# An antibody Fv against acyl carrier protein

How do you grip a surface where greasy helical side chains sit right beside charged ones? Burying the first is favorable, but burying the second costs energy unless they find partners. That is our problem on acyl carrier protein from Cedecea neteri.

Our target: MYAKLYTAIANTIADAKDLSLEDVTEETTLSELELDSLDYVEITVLVKREFGITINFAKSVKSTDITLKEFCSSILSV

Our starting Fv: VH: EVQLVESGGGLVQPGGSLRLSCAASGFTLNDYLMHWVRQAPGKGLEWVGWIFAEIDITDYADSVKGRFTISADTSKNTAYLQMNSLRAEDTAVYYCARSEDGLDYWGQGTLVTVSS VL: DIQMTQSPSSLSASVGDRVTITCRASQDIKYYLAWYQQKPGKAPKLLIYSRDKLQSGVPSRFSGSGSGTDFTLTISSLQPEDFATYYCQQYKRNPFTFGQGTKVEIK

Folding the sequences together gives this model.
Amino acid sequence: MYAKLYTAIANTIADAKDLSLEDVTEETTLSELELDSLDYVEITVLVKREFGITINFAKSVKSTDITLKEFCSSILSV
Amino acid sequence: EVQLVESGGGLVQPGGSLRLSCAASGFTLNDYLMHWVRQAPGKGLEWVGWIFAEIDITDYADSVKGRFTISADTSKNTAYLQMNSLRAEDTAVYYCARSEDGLDYWGQGTLVTVSS
Amino acid sequence: DIQMTQSPSSLSASVGDRVTITCRASQDIKYYLAWYQQKPGKAPKLLIYSRDKLQSGVPSRFSGSGSGTDFTLTISSLQPEDFATYYCQQYKRNPFTFGQGTKVEIK
Repeated sequence: MYAKLYTAIANTIADAKDLSLEDVTEETTLSELELDSLDYVEITVLVKREFGITINFAKSVKSTDITLKEFCSSILSV
Repeated sequence: EVQLVESGGGLVQPGGSLRLSCAASGFTLNDYLMHWVRQAPGKGLEWVGWIFAEIDITDYADSVKGRFTISADTSKNTAYLQMNSLRAEDTAVYYCARSEDGLDYWGQGTLVTVSS
Repeated sequence: DIQMTQSPSSLSASVGDRVTITCRASQDIKYYLAWYQQKPGKAPKLLIYSRDKLQSGVPSRFSGSGSGTDFTLTISSLQPEDFATYYCQQYKRNPFTFGQGTKVEIK
């Protein structure tokens, strides 16, 4: 589940931000990706459509200094 | 069937306020980006802003930022555009539209006239 | 902001003609481009999204092409109901922006 979620989110970010997948890693922080409001909407729609999960941003993102690994793990934790 | 119906347009003086409504039917509003797009008489289309009600995120064009507020009431399946500090250049037909990819459904528009 | 420039601003053509409208973005927008048709007194109607994908219910005489910064809407055989103004729009980045429009008149 984690690997599929991470891959889907990383691909979406890379496409939206014109980054190579090599530049989007588990250790990359949300702040380093410079995500904007539209990017967060696209991630939310993707995760709901593909995984049936509604992201709770207040729980999952307490700081944009978290890594993509931490973000994805938080989405999967109850 | 998917429908969007705008209401609340009218004549207002400069500096005044007006609230537009966009009643949606045939789909769940919070599953989509809901946009406001305006068209001044005889002019082209100008994006005003959007809301993604699922997580209550909005964004706005610079021309309206700080004056206009987009909100939604998901229990009524309705989006709103609160317009404050109105100016003559805000005179336009205001459309609401939804998107997933492209603005696939539009309302018929409501006219806002800002004039002394 | 990404500027969208359409060409031409207006044109006249006969029924059956092939019509081409171009749209140029000031920055690379990849495939995040849509085309709309608007008839007088009506709301715009989505024709093409993601550069080249035909919206459901839109006749196959409409097609989109291009990439990056240069995009084209083609009407392969103009019909009387195609009298309208056409707009391109980028949705790669906020603020979403439209071209200024191309008015198509039927002779």

Every structure and binding change here is a model's prediction, not a measurement. Numbering runs sequentially along each chain, and residues without a chain label are the target's. Each candidate is compared with the baseline, the best design so far.

## The S37 region and the acidic edge

We begin with heavy-chain W to M at position 50 and D to Q at 59, plus light-chain K to W at 92. The tryptophan covers S37, L38 and V41, the aspartate hydrogen-bonds to S37, and the lysine holds D18 and the A16 backbone. Once these mutations are introduced, predicted binding becomes much weaker. No reliable pose emerges to tell us why.

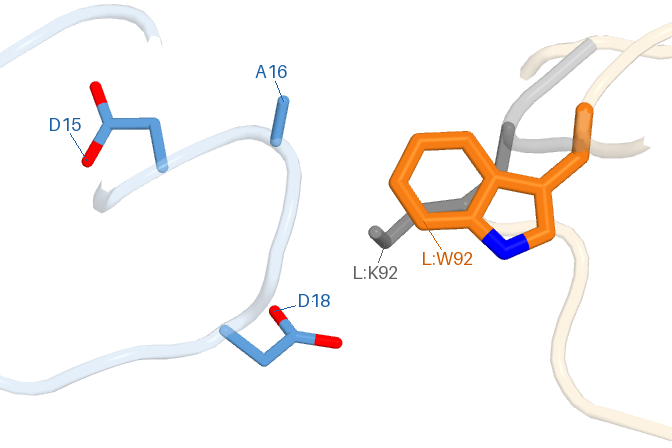
Light-chain K to W at 92 near D15, A16 and D18, with the old side chain gray, the new orange and the target blue. In every panel, a dashed line is a polar contact in that particular model; a bond that most other predictions lack is treated as absent in the text.

Next come heavy-chain I to A at position 57 and L to M at 103, plus light-chain N to S at 94. The isoleucine rests on S37, the leucine has no lasting contact, and the asparagine grazes S37 and L38. Here's what they do: they raise predicted affinity, and all three enter the baseline. The alanine and serine only brush the target, while heavy-chain I55 gains Y40 and V41. Perhaps trimming a neighbor lets it settle.

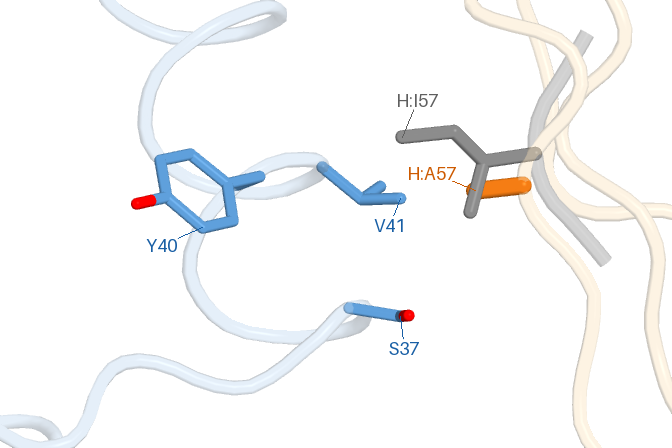
Heavy-chain I to A at 57, near S37, Y40 and V41.

Now take light-chain Y to K at position 32 and K to R at 92. The tyrosine hydrogen-bonds to D15; the lysine holds A16 and D18. Relative to the baseline, modelled binding improves, and we keep both. The new lysine pairs with E42, while the arginine bridges D15 and D18 and lies against A16. Positive charge plausibly suits these acids.

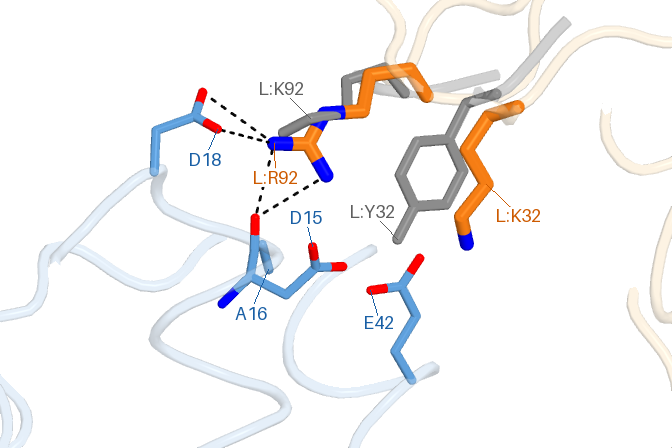
Light-chain Y to K at 32 and K to R at 92, with D15, A16, D18 and E42.

Heavy-chain T to S at position 28, with light-chain R to A at 51 and K to T at 53, changes residues lacking stable contacts. Carrying these, the binder is about unchanged in predicted binding, so the baseline stays. Light-chain K30 gains a D15 backbone bond while light-chain K32 loses E42, possibly an even trade.

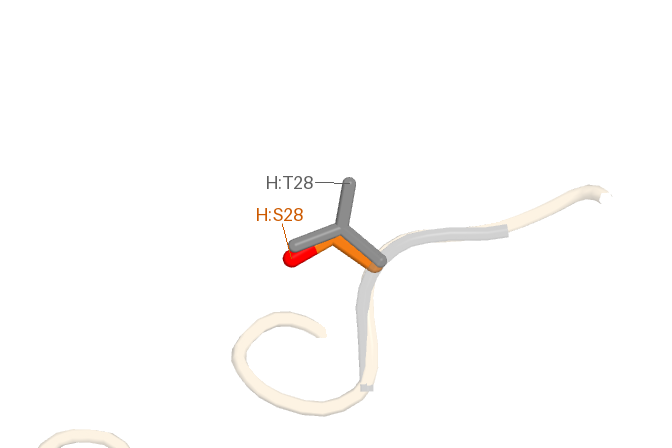
Heavy-chain T to S at 28, with no target residue nearby.

We try heavy-chain A to N at position 57, with light-chain R to N at 93 and S to G at 94. The alanine and serine skim the helix; the arginine holds D18 and the A16 backbone. Binding drops sharply, per the model. Heavy-chain N57 bonds to S37, but both light-chain positions disengage and heavy-chain E54 loses K48. The lost salt bridges probably outweigh the gain.

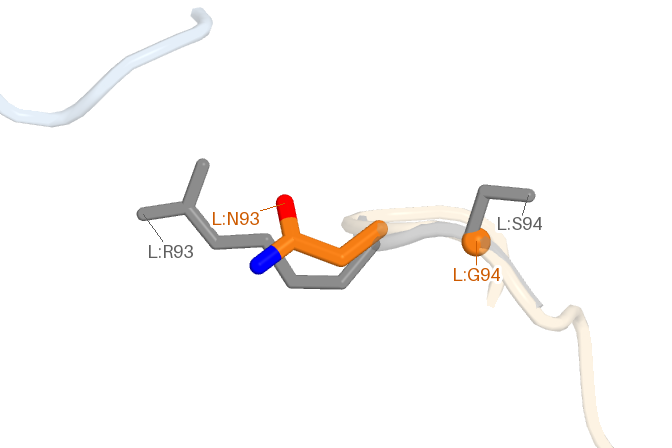
Light-chain R to N at 93 and S to G at 94, with the old binder overlaid on the new pose and no target residue nearby.

## The helix face around V41

We look at heavy-chain F to H at position 52 and I to R at 55, plus light-chain S to D at 94. The phenylalanine covers V41, T44 and V45, the isoleucine covers Y40, V41 and F57, and the serine grazes L38. The predicted call: greatly reduced binding. The pose is uncertain, but polar replacements may suit this greasy face poorly.

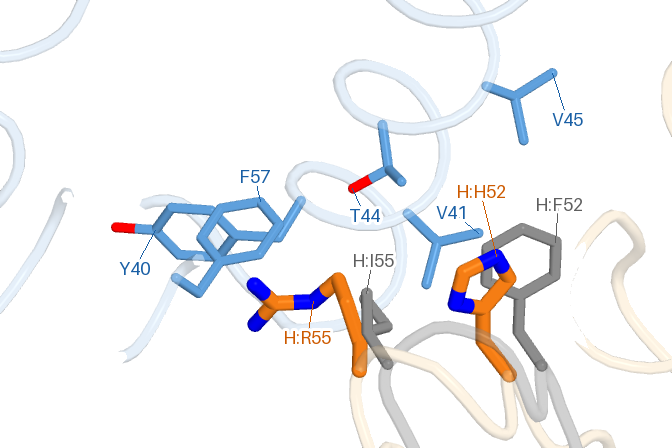
Heavy-chain F to H at 52 and I to R at 55, with Y40, V41, T44, V45 and F57.

Consider heavy-chain L to Y at position 33, with light-chain R to E at 92 and F to L at 96. The originals touch V41, the acidic edge at D15 and D18, and L38, respectively. Once these are introduced, predicted binding is neither tighter nor weaker, and the baseline stands. The pose shifts: the glutamate finds K17, the tyrosine bonds to the L38 backbone, and heavy-chain D31 and E54 reach R49. New partners apparently compensate for the charge reversal.

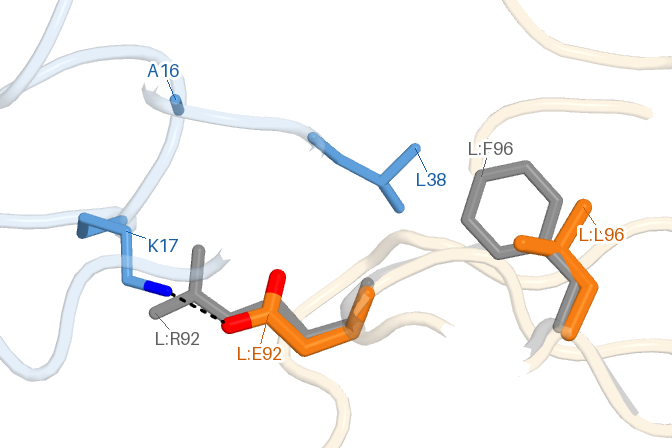
Light-chain R to E at 92 and F to L at 96 near A16, K17 and L38, with the old binder overlaid on the new pose.

We revisit heavy-chain T to S at position 28 and light-chain R to A at 51, both outside the contact surface. They leave predicted affinity about level, and neither is kept. Again the D15 backbone bond replaces the E42 bridge.

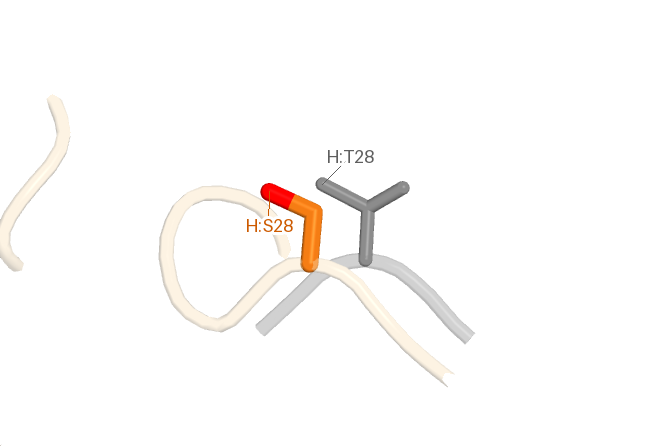
Heavy-chain T to S at 28, with no target residue in range.

Next are heavy-chain N to E at position 30 and I to L at 55, plus light-chain K to T at 53. Only the isoleucine engages the target, at Y40, V41 and F57. Relative to the baseline, computed binding improves, and all three carry forward. Leucine keeps the same partners and the others stay unengaged, so the contacts don't explain the gain.

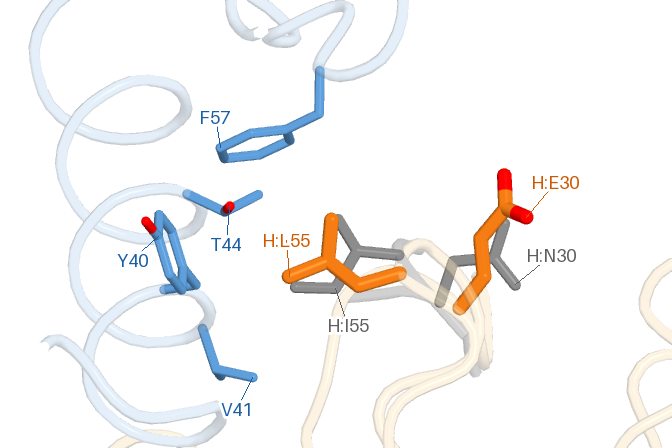
Heavy-chain I to L at 55 and N to E at 30, with Y40, V41, T44 and F57.

## The aromatic contacts and the light-chain charges

Heavy-chain F to L at position 52 comes with light-chain R to Y at 92. The ring spans V41, T44 and V45; the arginine bridges D15 and D18. Carrying both, the binder is severely impaired in predicted binding. Leucine misses V45, and tyrosine keeps only a D15 backbone bond. Shorter reach and lost charge pairing may both matter.

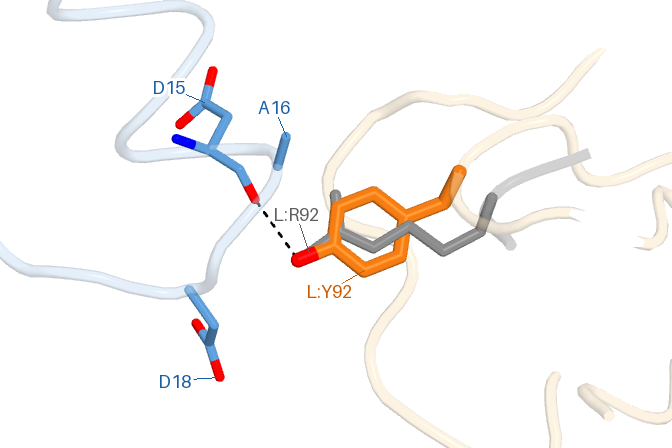
Light-chain R to Y at 92, near D15, A16 and D18.

We try heavy-chain W to F at position 50 and E to S at 54, plus light-chain R to F at 92. The tryptophan covers S37, L38 and V41, the glutamate pairs with K48, and the arginine holds the acidic edge. Modelled binding falls steeply. No replacement makes firm contact, which likely explains it.

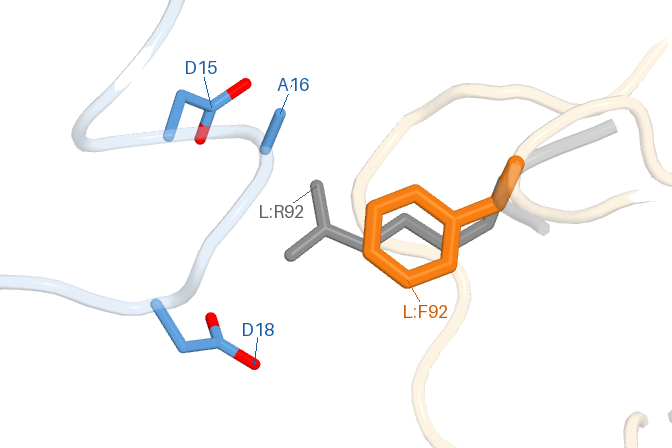
Light-chain R to F at 92, near D15, A16 and D18.

Now we look at heavy-chain L to W at position 33, with light-chain K to H at 30 and R to E at 93. The leucine touches V41, and both basic residues pair with D18. The predicted call: much weaker binding. Tryptophan spreads over L38, V41, E42 and V45, and histidine hydrogen-bonds to D15 and D18, but glutamate merely grazes L38. Extra packing seemingly cannot replace the salt bridges.

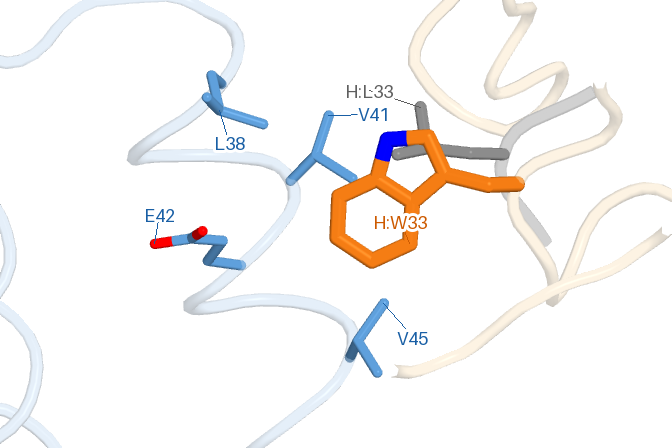
Heavy-chain L to W at 33, with L38, V41, E42 and V45.

Take heavy-chain F to M at position 52, over V41, T44 and V45, and light-chain R to F at 92, on the acidic edge. Once both are introduced, the binder is expected to be far weaker. The model cannot place it convincingly, leaving the cause open.

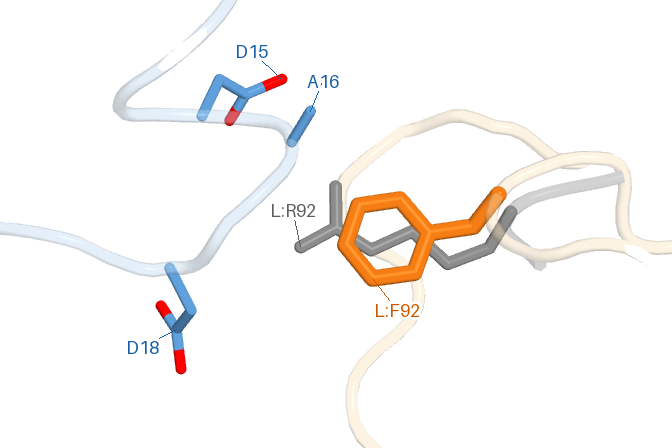
Light-chain R to F at 92, beside D15, A16 and D18.

## Across the site, from L38 to K48

Heavy-chain D to W at position 31 and F to L at 52 join light-chain F to I at 96. The originals meet K48, the V41 face and L38, respectively. Here's what they do: they greatly lower predicted affinity. Without a dependable pose, we can only suspect the missing charge and phenyl rings.

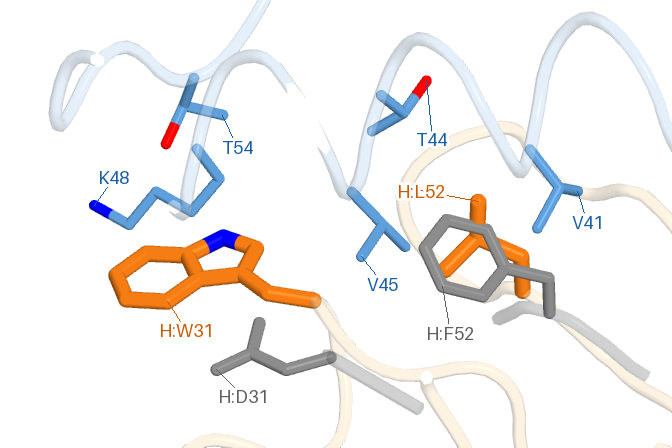
Heavy-chain D to W at 31 and F to L at 52, with V41, T44, V45, K48 and T54.

Next come heavy-chain L to A at position 33 and L to Q at 55, plus light-chain K to R at 32. Both leucines touch V41, and the lysine pairs with E42. Against the baseline, computed binding deteriorates badly. The pose is unresolved, though losing nonpolar cover over V41 is a plausible cause.

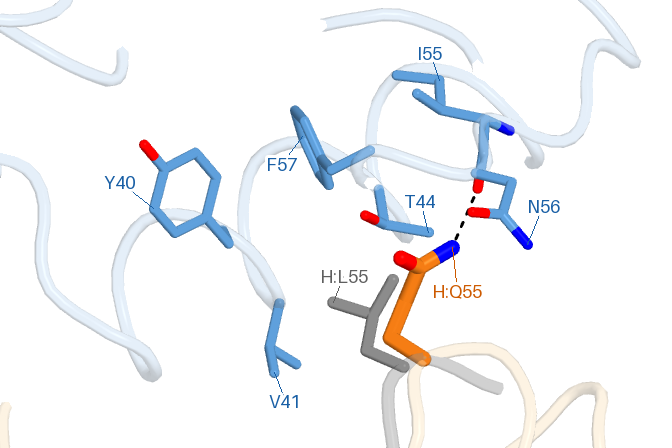
Heavy-chain L to Q at 55, near Y40, V41, T44 and F57.

Consider heavy-chain L to I at position 33, with light-chain K to Y at 32 and F to W at 96. The originals contact V41, E42 and L38, respectively. Carrying these, the binder is strongly impaired in modelled binding. Isoleucine keeps V41, tryptophan only skims L38, and tyrosine bonds to D15, which loses its bridge to light-chain R92. Poorer packing and charge pairing may combine.

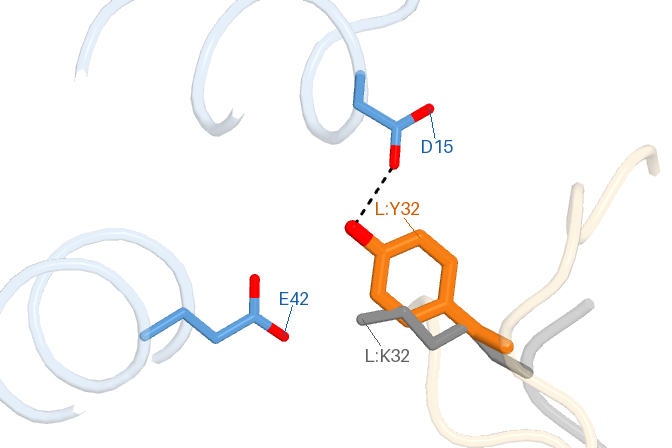
Light-chain K to Y at 32, with D15 and E42.

We try heavy-chain W to Y at position 50, over S37, L38 and V41, with light-chain R to E at 92, on the acidic edge. Binding plunges, per the model. Tyrosine makes only glancing contact, glutamate sits near D18, and light-chain R93 lets go. With no K17 partner this time, repulsion probably contributes.

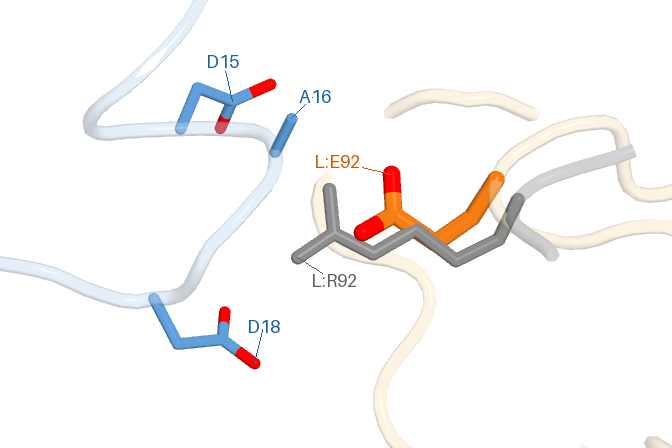
Light-chain R to E at 92, near D15, A16 and D18.

## What this surface asks for

The best design carries heavy-chain E30, L55, A57 and M103, and light-chain K32, T53, R92 and S94. It has a confidently modelled interface and is predicted to bind far better than the start.

Its sequence: VH: EVQLVESGGGLVQPGGSLRLSCAASGFTLEDYLMHWVRQAPGKGLEWVGWIFAELDATDYADSVKGRFTISADTSKNTAYLQMNSLRAEDTAVYYCARSEDGMDYWGQGTLVTVSS VL: DIQMTQSPSSLSASVGDRVTITCRASQDIKYKLAWYQQKPGKAPKLLIYSRDTLQSGVPSRFSGSGSGTDFTLTISSLQPEDFATYYCQQYRRSPFTFGQGTKVEIK

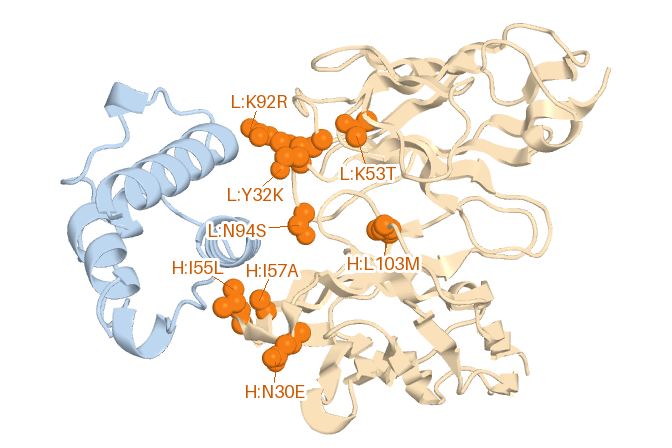
The final complex, with the target pale blue, the binder pale orange and changed side chains as orange spheres.

Mutations came in groups, so lessons about single positions are inferences. The predictions favor a nonpolar center over the helix face: large aromatics at heavy-chain 50 and 52, leucines at heavy-chain 33 and 55, and light-chain F96 against L38.

Around it, they favor complementary charges. Heavy-chain D31 and E54 meet K48, while light-chain K30, R92 and R93 gather at D18, with light-chain R92 also reaching D15. Light-chain K32 meets E42, although that bridge appears exchangeable.

They disfavor shrinking the central aromatics, putting polar side chains at heavy-chain 55, and stripping positive charge from beside D18, which is tolerated only when a shifted pose supplies new partners.